Mutating a nanobody against a DUF4288 protein

The target is a DUF4288 domain-containing protein from Pseudomonadota.

Target sequence: MKEWYSVKGLFRWYFKSNGKTDRIEERVLLFKASDFDDALNLAEREATKYCALDRKANFSIEPVGWWHAYWIGDEPASGAEVFSRGCETNLEAQAFVRRYYPKSHHGSANKPKRSVS

Starting nanobody sequence: QVQLVESGGGLVQAGGSLRLSCAASGFTVKIDKSAWYRQAPGKEREWVAAILPGSGSTRYADSVKGRFTISRDNAKNTVYLQMNSLKPEDTAVYYCNVLIVLNPRGATRYWGQGTQVTVSA

Predicted complex (target, then binder):
Amino acid sequence: MKEWYSVKGLFRWYFKSNGKTDRIEERVLLFKASDFDDALNLAEREATKYCALDRKANFSIEPVGWWHAYWIGDEPASGAEVFSRGCETNLEAQAFVRRYYPKSHHGSANKPKRSVS
Amino acid sequence: QVQLVESGGGLVQAGGSLRLSCAASGFTVKIDKSAWYRQAPGKEREWVAAILPGSGSTRYADSVKGRFTISRDNAKNTVYLQMNSLKPEDTAVYYCNVLIVLNPRGATRYWGQGTQVTVSA
């Protein structure tokens, strides 16, 4: 029996010229799968296709190798929890945010207003 | 924080035996599907054996069938690889790969750091 899962994976974008990392991308995708292992295998296969896409001449993309599957169950509807992951830490919340979510830009609020006007 | 600690590797003569261990530690930890892989110098990492959750069904690569046995001790959160009748071609770094269920809704796949097995002629 297959159910809904989400899978989060990390992807490294790197410059073709020198191999240096440009960014780490987090992706969360939905899969119908029979269990956690099947969901993770489906995600790895999708990742191969994703990384093979020719997006930019000066970048390549590869999976980092870290994967987390989340069991949803029934097809998600509005308000459904489709991802959750706990992280054990000794950091206070604001320090945690600074450490792991630095320089966050929230949606269109960070886009230049001049380009609209 | 989940950690995998591999042990039991070393130098052994052909025909000998070793038992590898892969212990998971951390907060609430439940080992699901587990596997052993190996990587010889200059070669790609290859799958060796797996043990499924529940019934504990096992599967083996053809090159190790009848010589290696994978097992699991759920009370200790440890996966084992008993390696008998070792051959020089079994020389490699052995890695455990485990699916860890941290809560009923989430699981993460982890790799160990590897343990060296060297089989002398």

All structures here are predicted, and every binding outcome is inferred from them rather than measured.

Q: What happens to predicted binding when the binder carries Pro104Ser and Arg105Glu?

A: Binding probably deteriorates. In the starting binder's CDR3 loop, Arg105 lies against target Tyr70 and hydrogen-bonds to the backbone of Trp71, while Pro104 only grazes the target. The variant has no reliable pose, and the effects of the two mutations cannot be separated. Both are dropped.

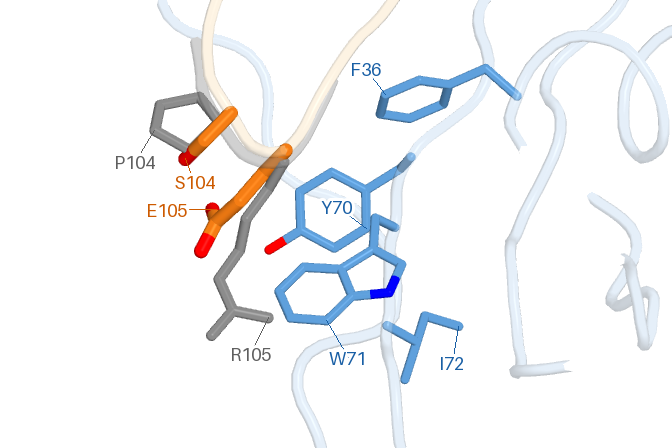
Pro104Ser and Arg105Glu near target Phe36, Tyr70 and Trp71, with old side chains gray, new ones orange and target residues blue. Only one of the repeated predictions is pictured each time, with dashes for its possible hydrogen bonds; some don't hold up in repeat predictions, and the text doesn't count them.

Q: Do Val29His and Ser34Asn cost anything in modelled binding?

A: No, a gain is predicted. Neither CDR1 position keeps a steady contact with the target, before or after. Elsewhere, binder Glu44 and Arg45 gain salt bridges to target Arg45 and Glu44 respectively, while some packing on target Asp37 and Trp66 is lost. The benefit may be indirect and cannot be assigned to either mutation. This variant becomes the parent sequence, on which further mutations are made.

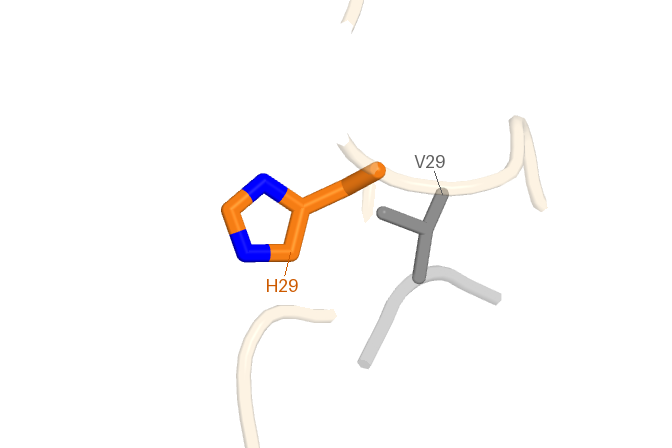
Val29His, with no target residue near enough to draw.

Q: What is the predicted effect of Lys33Pro and Arg105Pro on binding?

A: Strongly negative. In the parent sequence, CDR1 Lys33 forms a salt bridge with target Asp37, and Arg105 pairs its backbone with that of target Trp71. Proline has neither a positive charge nor a backbone NH, which may explain why no convincing complex emerges. The parent sequence stays.

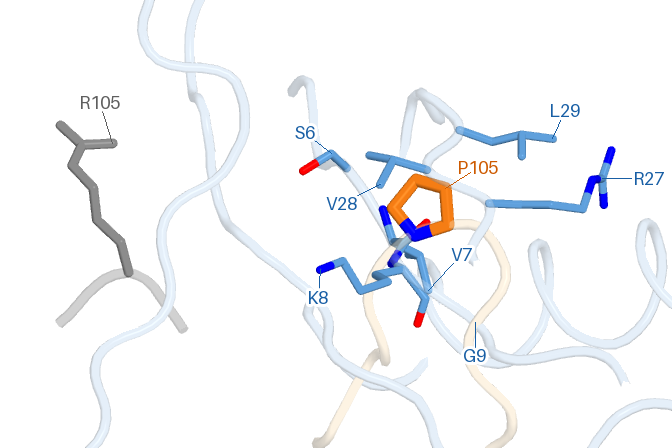
Arg105Pro overlaid on the earlier pose, with target Ser6 to Gly9 and Arg27 to Leu29.

Q: Is the Arg109Asn variant expected to bind the target worse?

A: Yes, far worse, and it is discarded. Binder Arg109, in CDR3, reaches along a target helix, forming salt bridges with Asp37 and Glu44, resting on Leu40 and hydrogen-bonding to Asn41. Asparagine is probably too short to do this work and brings no charge to an acidic patch. The variant cannot be placed reliably.

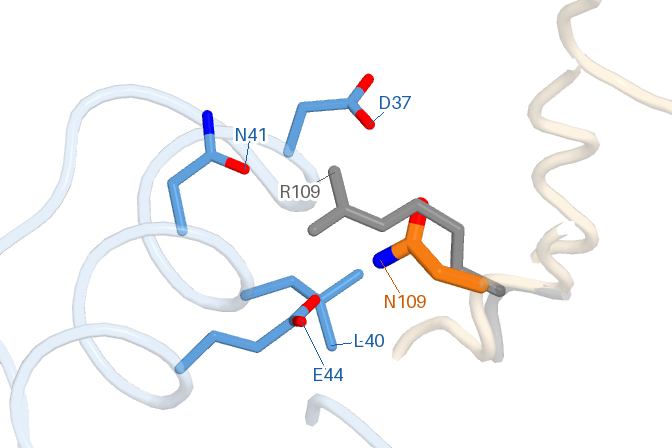
Arg109Asn overlaid on the earlier pose, with target Asp37, Leu40, Asn41 and Glu44.

Q: How is the computed favorability of binding affected by Arg105Val and Arg109Asp?

A: It goes down sharply, leaving the pose uncertain. Aspartate would put a negative charge beside target Asp37 and Glu44, where repulsion is likely. Valine may lack the reach that lets binder Arg105 lie across target Tyr70 and Trp71. Neither mutation is kept.

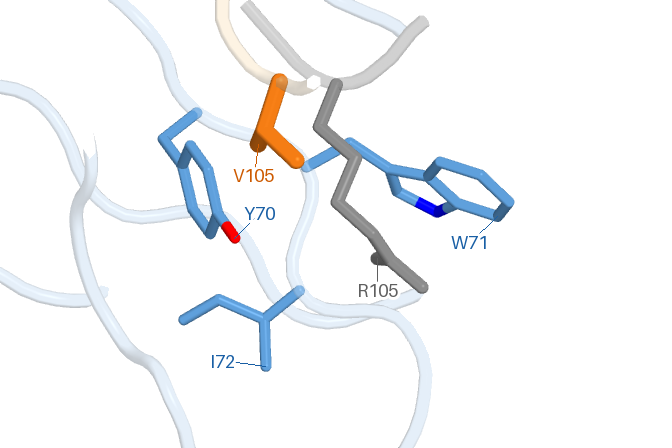
Arg105Val overlaid on the earlier pose, with target Tyr70, Trp71 and Ile72.

Q: Are Lys33Leu and Arg109Pro expected to increase affinity?

A: No; a large decrease is expected. Together they remove the binder's positive partners for target Asp37, and proline may also distort the CDR3 backbone. There is no trustworthy pose to confirm either idea, and the parent sequence is unchanged.

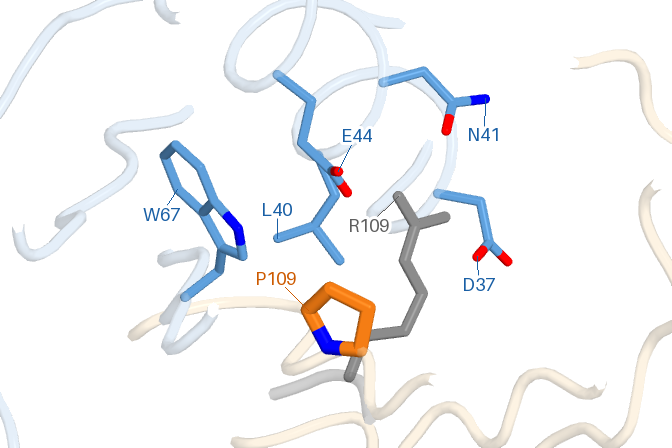
Arg109Pro overlaid on the earlier pose, with target Asp37, Leu40, Glu44 and Trp67.

Q: What happens to predicted binding with Leu99Ile and Arg105His?

A: It probably deteriorates greatly, so the pair is set aside. In the parent sequence, CDR3 Leu99 touches target Phe36 and Arg105 covers target Tyr70 and Trp71, whereas the variant finds no settled position. Isoleucine branches closer to the backbone and histidine is shorter than arginine, so either could spoil the fit.

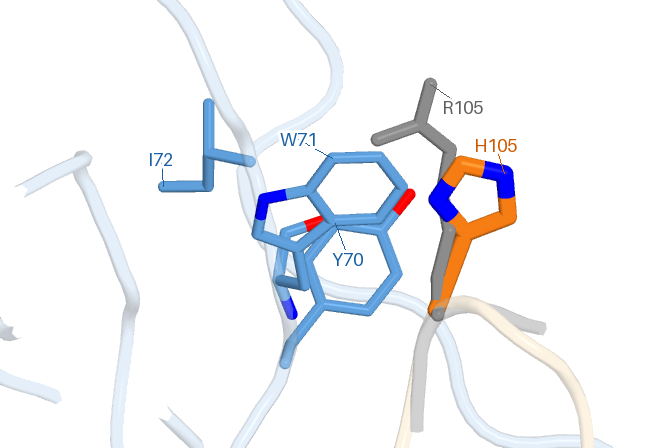
Arg105His with target Tyr70, Trp71 and Ile72.

Q: Do Arg105Gly and Ala107Ser cost anything in modelled binding?

A: Yes, a great deal, and neither is retained. Binder Ala107 sits against target Phe36 and pairs its backbone with target Ala69. Serine would bring a polar group to that hydrophobic spot, while glycine removes the side chain at 105 and loosens the loop. Both explanations are tentative, since the variant's pose is unresolved.

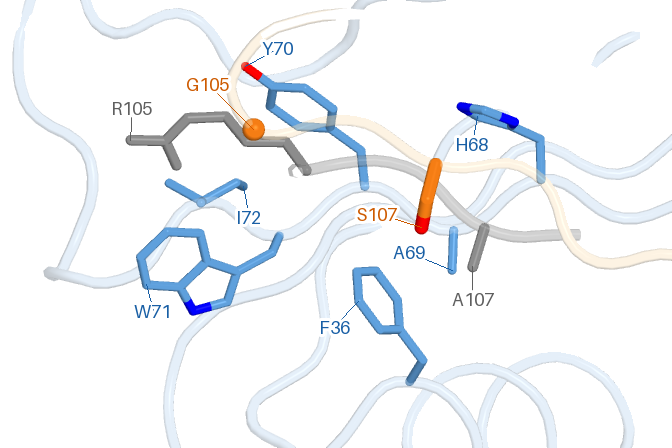
Arg105Gly and Ala107Ser with target Phe36, Ala69, Tyr70 and Trp71.

Q: What is the predicted effect of Ala107Arg and Arg109Ile?

A: Strongly negative, with no dependable pose. Arginine is probably too bulky for alanine's place beside target Phe36, and isoleucine cannot replace the salt bridges to target Asp37 and Glu44. The parent sequence stands.

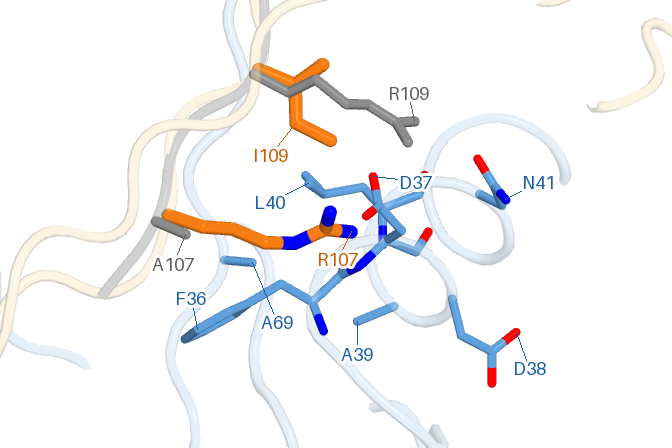
Ala107Arg and Arg109Ile overlaid on the earlier pose, with target Phe36, Asp37, Leu40 and Ala69.

Q: Is the variant with Pro53Val and Val101Ile expected to bind worse?

A: No, about equally. Binder position 53, in CDR2, makes no lasting contact either way, and Ile101 in CDR3 leans on target Phe36 as valine does. Nearby contacts trade off: binder Thr108 gains packing on target Trp66 and His68, while binder Leu99 leaves Phe36. The mutations appear tolerated but are not carried forward.

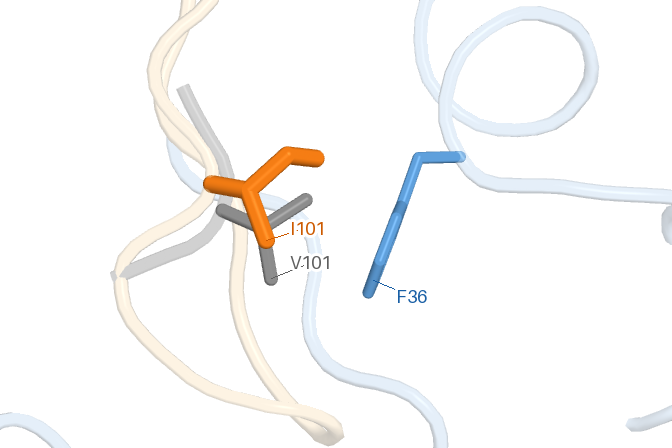
Val101Ile with target Phe36.

Q: How is the computed favorability of binding affected by Lys33Asn?

A: It falls steeply. The shorter, neutral asparagine cannot form lysine's salt bridge with target Asp37, and the binder no longer has a well-defined position. Because this mutation comes alone, it suggests that the charge pair is an important anchor. Lys33 stays.

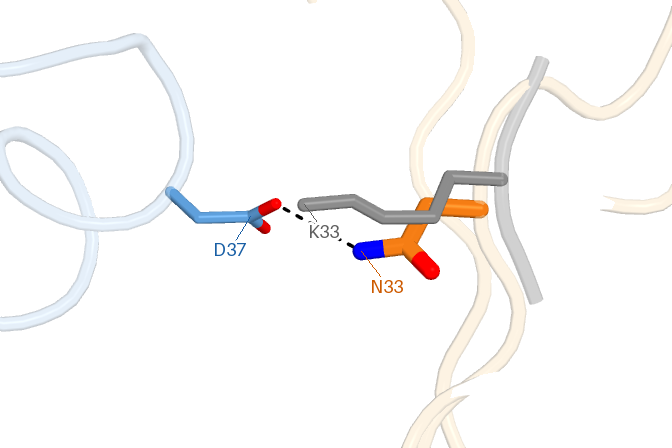
Lys33Asn with target Asp37.

Q: Is Ala107Thr expected to increase affinity?

A: No; a decrease is expected. Threonine preserves the contact with target Phe36 and the backbone bond to Ala69, but binder Leu99 and Val101 both lose touch with Phe36. The larger, branched side chain may push its neighbors off that ring, a loss that new contacts at binder Thr108 and Arg109 apparently do not offset. Ala107 stays.

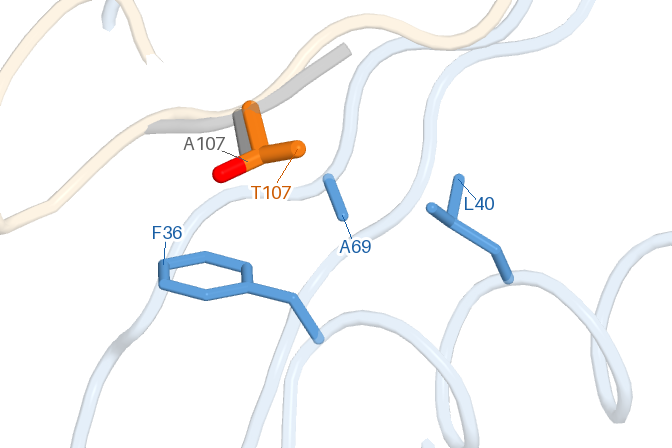
Ala107Thr with target Phe36, Leu40 and Ala69.

Q: What happens to predicted binding when the binder carries Pro53Ala and Gly106Glu?

A: Binding probably improves. Gly106 in CDR3 only brushes the target, whereas glutamate hydrogen-bonds to target His68 and lies against His68 and Tyr70. Binder Thr108 also gains packing, although the salt bridge from binder Arg45 disappears. Position 53 still has no steady contact, so Glu106 is the likelier contributor, but no variant isolates it. Both mutations join the parent sequence.

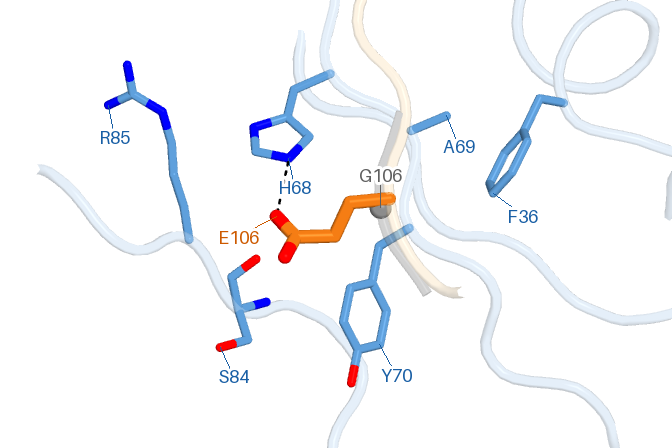
Gly106Glu with target Phe36, His68, Tyr70, Ser84 and Arg85.

Q: Does Pro104Thr cost anything in modelled binding?

A: No, it is predicted to gain binding. Threonine, like proline, only skims target Phe36 and Trp71, and binder Arg105 loses a hydrogen bond to target Tyr70. The contacts do not explain the gain, though freeing the loop from proline's constraint might. Thr104 enters the parent sequence.

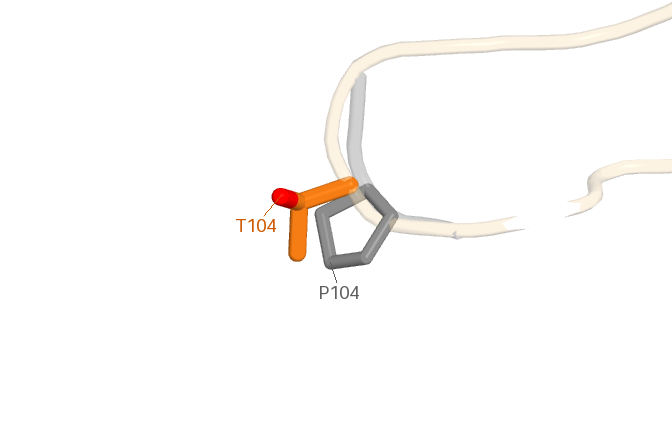
Pro104Thr, with no target residue near enough to draw.

Q: What is the predicted effect of Arg109Met?

A: Negative. Methionine keeps the packing on target Leu40 and the backbone bond to Trp67, but gives up the salt bridges to Asp37 and Glu44 and the hydrogen bond to Asn41. Binder Tyr37 picks up a bond to Asn41, yet a long hydrophobic chain seems to do only part of arginine's job. Arg109 stays.

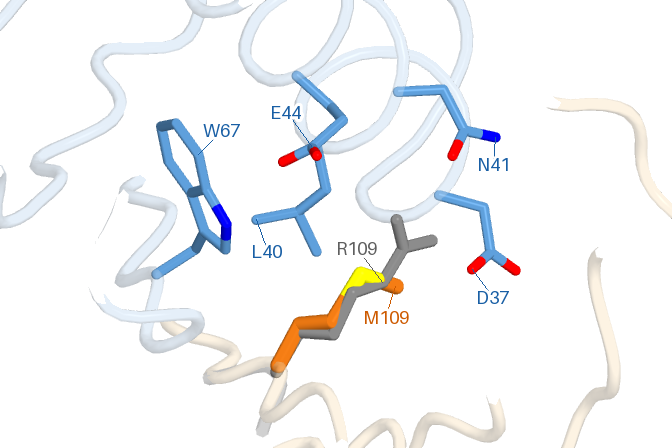
Arg109Met with target Asp37, Leu40, Asn41, Glu44 and Trp67.

Q: Is the variant with Glu106Ser and Arg109Leu expected to bind worse?

A: Yes, worse. Serine still hydrogen-bonds to target His68 but no longer packs against it or Tyr70. Leucine rests on target Leu40 and Trp67 and keeps the backbone bond, without arginine's polar links to the helix. Either loss could contribute, and neither mutation is kept.

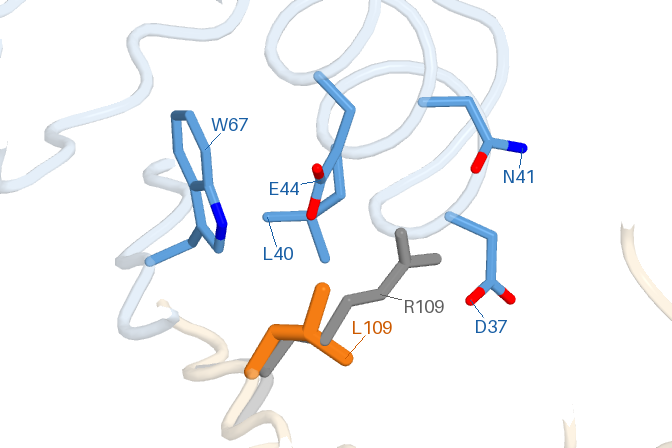
Arg109Leu with target Asp37, Leu40, Asn41, Glu44 and Trp67.

The best design overall carries Val29His, Ser34Asn, Pro53Ala, Pro104Thr and Gly106Glu. It is predicted to bind far better than the start, with a confidently modelled interface.

Final sequence: QVQLVESGGGLVQAGGSLRLSCAASGFTHKIDKNAWYRQAPGKEREWVAAILAGSGSTRYADSVKGRFTISRDNAKNTVYLQMNSLKPEDTAVYYCNVLIVLNTREATRYWGQGTQVTVSA

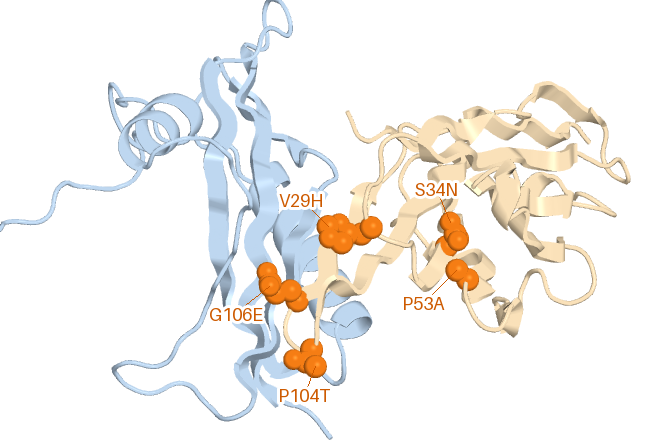
The final complex, with the target pale blue, the binder pale orange and side chains that differ from the start as orange spheres.

The predictions favor a binder that runs along the target's strand, pairing the backbones of binder residues 105, 107, 109 and 111 with target Trp71, Ala69, Trp67 and Gly65. They favor long, positive side chains at binder Lys33 and Arg109, facing the target's acidic helix, and a small alanine at 107 with a hydrophobic residue at 101 against target Phe36. Binder Arg105 and Glu106 appear to suit the rings of target His68, Tyr70 and Trp71, although neither position is mutated alone. Binder Thr108 and Tyr110 cover target Trp66, framework Trp111 meets target Glu44, and threonine is preferred to proline at binder position 104. The predictions disfavor removing the charge at 33 or 109, enlarging 107, and every tested combination that replaces Arg105.